Student: The target is a DUF7674 domain-containing protein from Chryseobacterium.

Target sequence: MNHTEAVAEIIKVIPETKEEFQESYKTKSPYMVINVFTRQIKKLIRDNDQKILLKSIRKMNQLYNKGDQALKNAIENIFIYSLDSFTFSSEPAYKKMIFDKMSLSLQNNYLHQVYKSGI

Starting minibinder: SLEEVERRVRRVWREKGLPKEAVDEAISLVEELSAKGVSLDEIEDYAIVILAAAADGDDPREIRELVRRSVRQ

Backbone model:
């Protein structure tokens, strides 16, 4: 699955992204595509929209599992890398809910990044 | 704050061993978007995009141009 195919998958979960992806610059790169999706997930966390949030996490798992190397790298370096930043003010139970919904592969990547950073 | 965003960008540079050019591009974008009134949350997200591209060996200047066009008013 390349980043162009990922756009269609993201729109299935968050139809509002269709308008944002109509701007061609947002679909030119896997990093821009995953940035759009990650920003929407941050919005769902702020809005406490747990139903769509959990569906979005499941979709992110699928993108990571089926994605080509560029899409996997974008998910790791954007979504996983920034996860602490956009959940730092959330209650521990809410953070755990998000982490637990992630696939084992994404959970392992997150834990590896935390151990390496030491921060 | 803008200072906190720039501090986090420099932290990414140290952790991933990225070229100074990529960090300079990310910081320059942060300052440019701040001057245009873009929210700090959105600014940090775009800075991370540039750094992620650099970590994958892509040209951060090319990604910065895509970001700049995306937030053009």
């Amino acid at each position: 699955m390349n980043h162009t195919e990922a756009v269609a998958e993201i729109i299935k979960v968050i139809p509002e992204t269709k308008e944002e992806f109509q701007e061609s610059y947002k679909t030119k790169s896997p990093y821009m595509v995953i940035n759009v999706f990650t920003r929407q997930i941050k919005k769902l966390i702020r809005d406490n929209d747990q139903k769509i949030l959990l569906k979005s996490i499941r979709k992110m798992n699928q993108l990571y599992n089926k994605g080509d190397q560029a899409l996997k790298n974008a998910i790791e370096n954007i979504f996983i890398y920034s996860l602490d930043s956009f959940t730092f003010s959330s209650e521990p139970a809410y953070k755990k809910m998000i982490f637990d919904k992630m696939s084992l592969s994404l959970q392992n990547n997150y834990l590896h990044q935390v151990y390496k950073s030491g921060i | 704050s803008l200072e906190e965003v720039e501090r986090r960008v420099r932290r990414v540079w140290r952790e991933k061993g990225l070229p100074k050019e990529a960090v300079d591009e990310a910081i320059s974008l942060v300052e440019e978007l701040s001057a245009k009134g873009v929210s700090l949350d959105e600014i940090e997200d775009y800075a991370i995009v540039i750094l992620a591209a650099a970590a994958d060996g892509d040209d951060p200047r090319e990604i910065r141009e895509l970001v700049r066009r995306s937030v053009r008013q």

All structures and binding outcomes here are computed predictions, not laboratory measurements.

What happens in the first round, with binder mutations V12→F/D45→E?

Tutor: Computed binding is about unchanged, so the starting design remains the current lead. On helix 1, phenylalanine rests against the target's Y81, as valine does. On helix 3, glutamate keeps the salt bridges to target R39 and K42 but loses aspartate's packing against R39. Either acid seems to suit this basic patch.

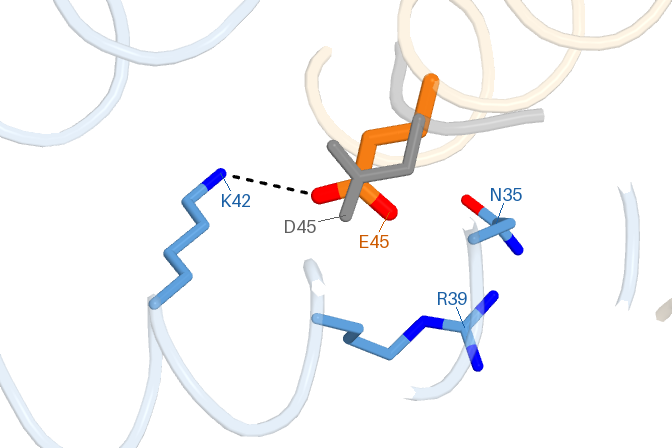
D45→E near target N35, R39 and K42, with the old side chain gray, the new one orange and target residues blue. Only one of the repeated predictions is pictured each time, with dashes for its possible hydrogen bonds; the description keeps to bonds found in a majority of the models.

Student: What about D56→S/D58→S?

Tutor: The modelled interface holds steady, and neither mutation is kept. On helix 3, S56 retains a hydrogen bond to target Y31 but loses the one to N73. In the following loop, S58 gives up its bond to Y31. Both carboxylates appear dispensable.

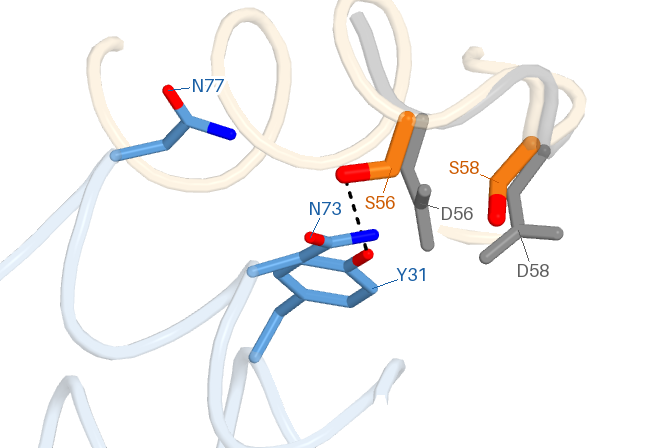
D56→S/D58→S beside target Y31, N73 and N77.

Student: How does E15→Y/V49→L fare?

Tutor: It is predicted to destabilize the complex greatly and is dropped. In the current lead, E15 on helix 1 touches target S117, while V49 on helix 3 sits against target Y31 and N35. The variant cannot be placed reliably. Leucine may crowd a snug site, but either mutation could be responsible.

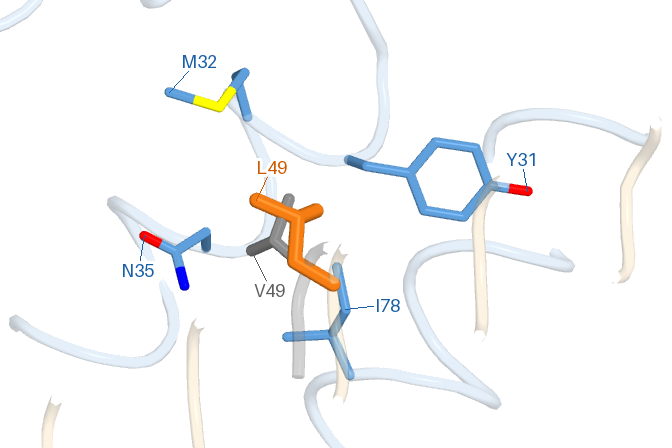
V49→L among target Y31, M32, N35 and I78.

Student: And D56→T/R69→Y?

Tutor: Computed binding stays level, so the current lead stands. Like serine, T56 hydrogen-bonds to target Y31 but no longer to N73. On helix 4, tyrosine takes over arginine's contact with target Y25, suggesting that this contact needs no positive charge.

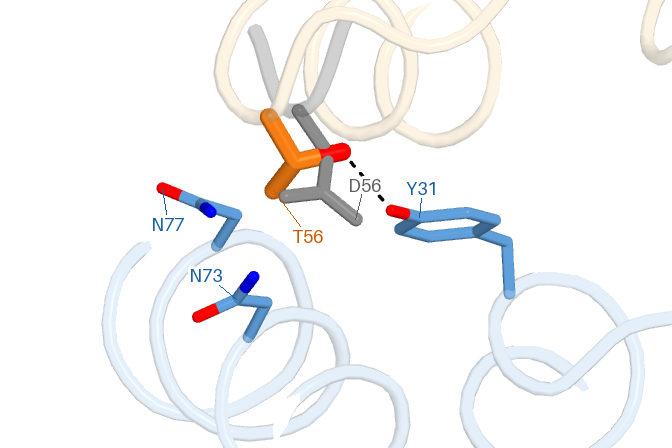
D56→T with target Y31, N73 and N77.

Student: What does R11→H/D56→I do?

Tutor: The modelled interface deteriorates sharply, and the pair is discarded. Binder R11, on helix 1, has no consistent target contact to lose, whereas isoleucine cannot make D56's hydrogen bonds to target Y31 and N73. Nonpolar bulk may fit poorly there, but the variant has no dependable pose, and histidine could also contribute.

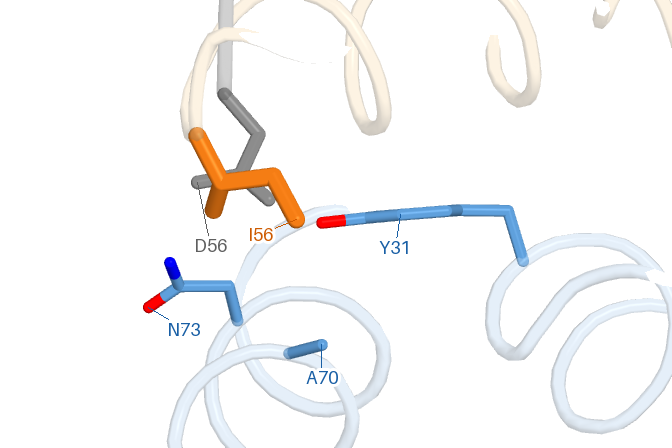
D56→I near target Y31, A70 and N73.

Student: What comes of D56→G/Q73→N?

Tutor: Computed binding goes up, and this becomes the current lead. G56 loses the hydrogen bonds and only grazes target Y31 and N73. The binder's own residue 73, at its tail, has no lasting target contact before or after. The contacts don't explain the gain, and neither mutation can be credited alone.

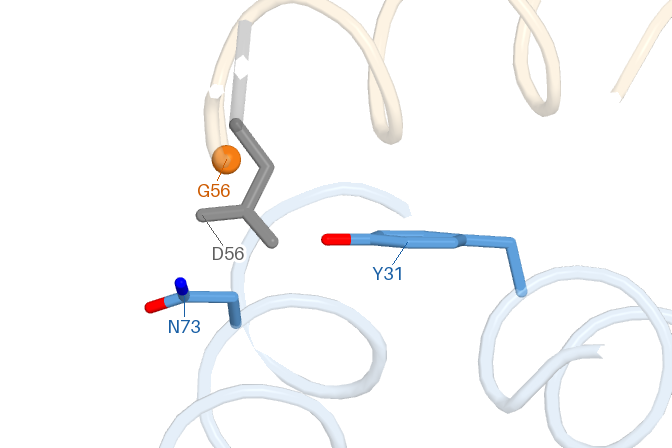
D56→G beside target Y31 and N73.

Student: How about D45→W/L66→W?

Tutor: Computed binding goes down steeply, so both are rejected. Tryptophan removes the charge that pairs D45 with target R39 and K42. It also enlarges position 66 on helix 4, where leucine nestles against target Y25, K28 and M32. No trustworthy arrangement emerges, perhaps through lost salt bridges, crowding or both.

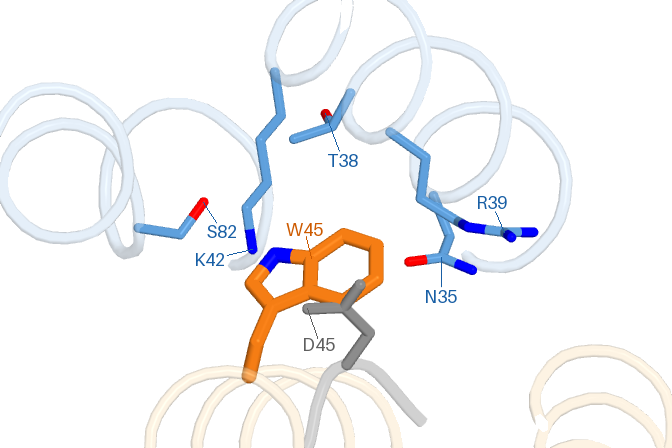
D45→W among target N35, T38, R39, K42 and S82.

Student: What does A52→T do alone?

Tutor: It is predicted to destabilize the complex, so alanine stays. Both residues contact target Y31, N77 and I78 from helix 3. Elsewhere, binder V67 loses target M32, while binder S70 picks up target Y25. Threonine's larger, branched side chain probably nudges the binder out of a close fit.

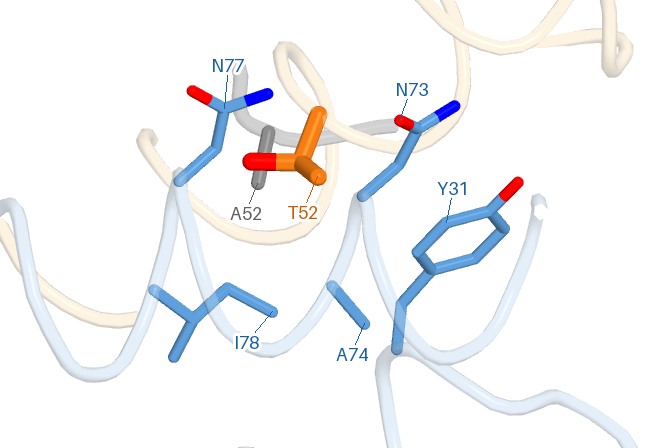
A52→T with target Y31, N73, A74, N77 and I78.

Student: And the round with K20→Q/R69→L?

Tutor: The modelled interface improves, and both mutations join the current lead. Position 20, on helix 2, makes no regular target contact either way. L69 lies against target Y25 as arginine does, and binder E15 gains a hydrogen bond to target Y81. Leucine plausibly suits an aromatic neighbour, though its effect is not isolated.

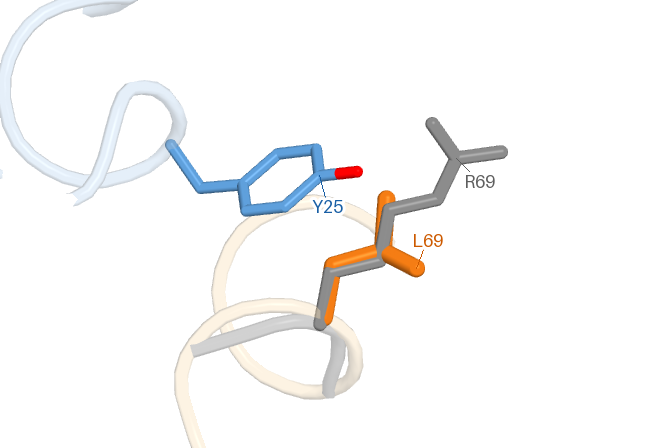
R69→L next to target Y25.

Student: What follows from E15→W/A52→L?

Tutor: A large fall in computed binding, and neither is retained. Tryptophan replaces the glutamate bonded to target Y81, and leucine adds bulk where alanine meets target Y31, N77 and I78. The binder's placement becomes uncertain. Crowding at 52 would agree with the threonine result, although W15 may also hurt.

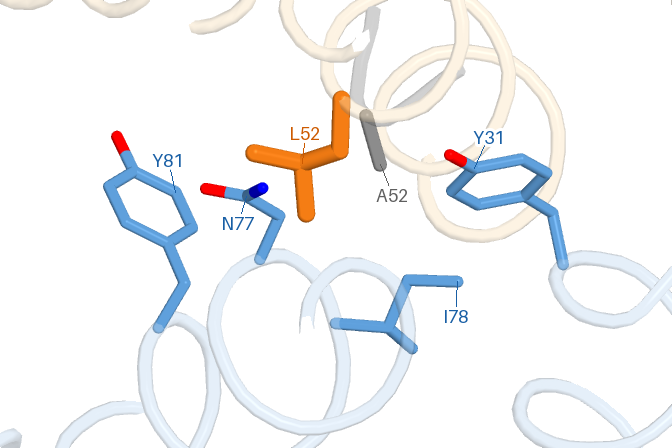
A52→L laid onto the earlier design's pose, with target Y31, N77, I78 and Y81.

Student: What about I48→H/V67→Y?

Tutor: The pair is predicted to destabilize the complex severely and is set aside. In the current lead, I48 on helix 3 touches target Y81, and V67 on helix 4 touches target M32. A polar ring and a bulky one may disrupt these hydrophobic contacts, but there is no reliable pose to confirm it.

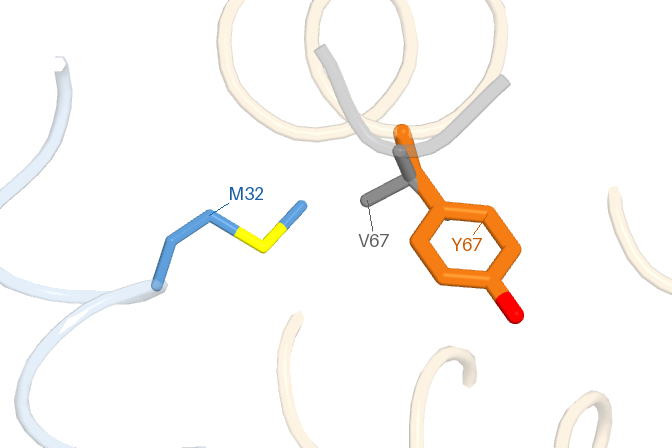
V67→Y beside target M32.

Student: How does A53→Q/D58→F turn out?

Tutor: The modelled interface deteriorates badly, leaving the current lead in place. A53 on helix 3 lies against target Y31, to which binder D58 hydrogen-bonds. With both enlarged, the binder finds no convincing position. Space around that tyrosine may be limited.

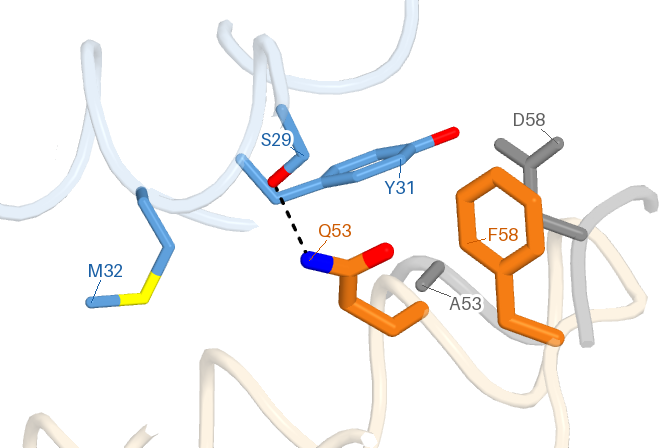
A53→Q/D58→F near target S29, Y31 and M32.

Student: And V12→Y by itself?

Tutor: It is predicted to stabilize the complex and is carried forward. Tyrosine preserves the packing against target Y81 and adds a hydrogen bond to the backbone of target N77. The hydroxyl is the likely advantage, since phenylalanine brings no gain, albeit alongside another mutation.

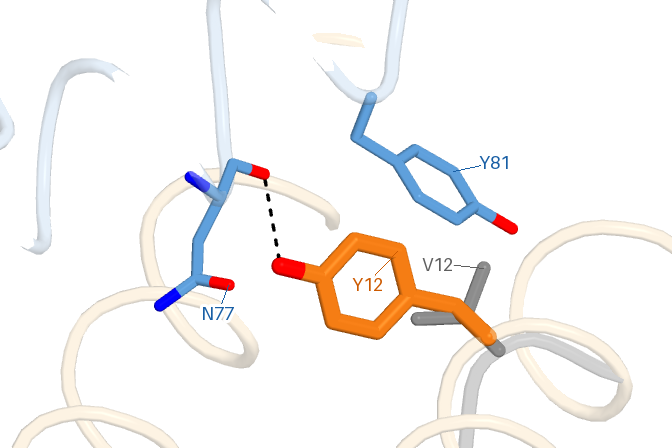
V12→Y with target N77 and Y81.

Student: What happens with Y12→G/E42→M?

Tutor: Computed binding goes far down, and the pair is dropped. Glycine loses the bond to target N77 and nearly all contact with Y81, and binder E15 loses its bond to Y81 too. On helix 3, methionine touches target R39 as glutamate does, though without the charge. New contacts from binder I48 to target Y81 and binder L66 to target M32 don't compensate. Removing the tyrosine looks the likelier cause.

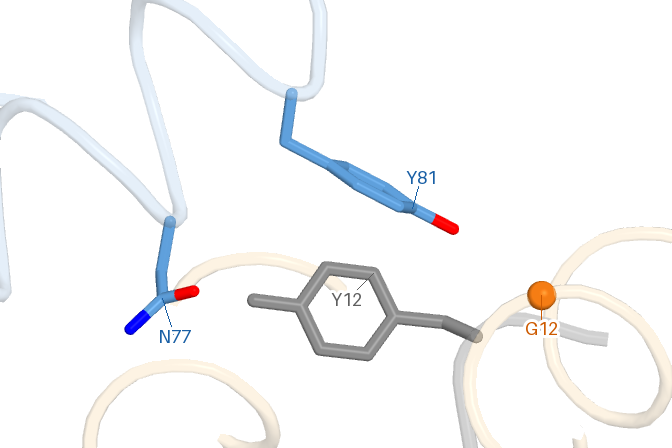
Y12→G beside target N77 and Y81.

Student: What is the result of V23→L/D58→A?

Tutor: The modelled interface improves, making this the current lead. Neither residue at 23, on helix 2, steadily contacts the target, and A58 surrenders the hydrogen bond to target Y31. Binder L66 gains contact with target M32, while binder K16 leaves target Y81 and binder D41 loses its salt bridge to target K42. Leucine might adjust the binder's internal packing, but the contacts give no clear explanation.

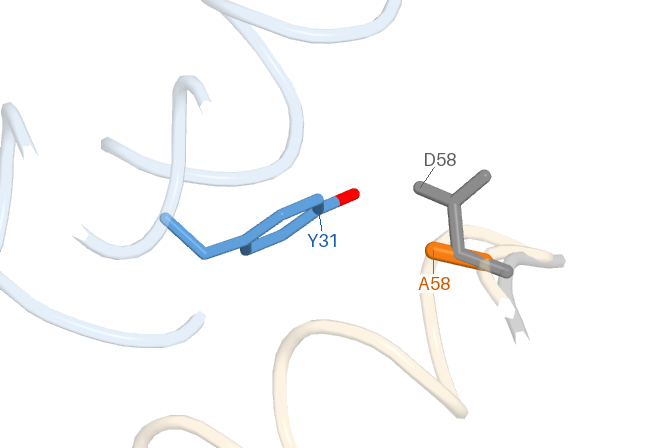
D58→A next to target Y31.

Student: And Y12→V/K16→R?

Tutor: Computed binding hardly moves, so the current lead stays. Valine still touches target Y81 but loses the bond to the N77 backbone. Nearby on helix 1, lysine's hydrogen bond to target N77 gives way to an arginine that lies against that residue and bonds to its backbone. Binder I48 also gains contact with target Y81. Arginine may be replacing what tyrosine supplies.

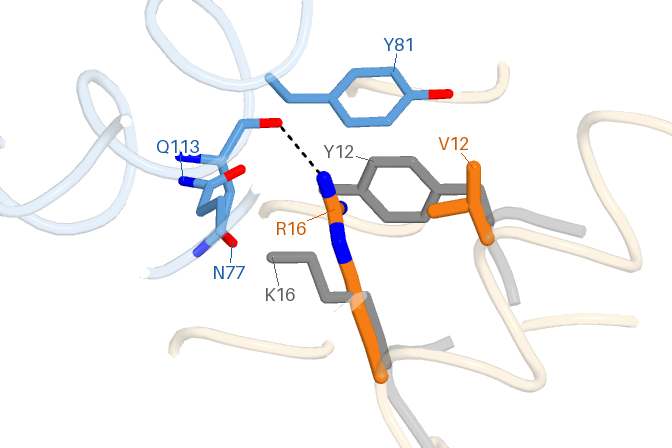
Y12→V/K16→R near target N77, Y81 and Q113.

Student: Which design is best overall?

Tutor: The one carrying V12→Y/K20→Q/V23→L/D56→G/D58→A/R69→L/Q73→N. Its computed binding is far above the starting design's, and its interface is predicted with confidence.

Final sequence: SLEEVERRVRRYWREKGLPQEALDEAISLVEELSAKGVSLDEIEDYAIVILAAAAGGADPREIRELVRLSVRN

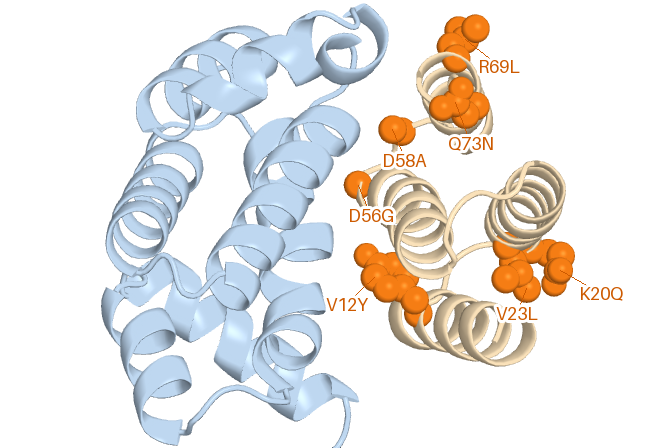
The final complex, with the target pale blue, the binder pale orange and side chains that differ from the start as orange spheres.

Student: What does this target want from a binder?

Tutor: On helix 1, the predictions favor packing against target Y81 and a hydrogen bond to the target's N77 backbone. Binder Y12 supplies both, with K16 also bonding to N77, and V12 with R16 does about as well.

On helix 3, they favor acids at 41, 42 and 45, facing the target's basic patch at R39 and K42. Compact V49, A52 and A53 fit the target surface formed by Y31, N35, N77 and I78. Small residues suit binder positions 56 and 58, whose hydrogen bonds appear unnecessary. Binder Y46 and helix 4's L66, V67 and L69 provide hydrophobic cover around target M32 and Y25, while binder S70 meets target K26.

The predictions argue against enlarging binder A52. With less certainty, because those mutations come in pairs, they also disfavor glycine at 12, losing the acid at 45, histidine at 48, isoleucine at 56, and extra bulk at 15, 49, 53, 58, 66 or 67.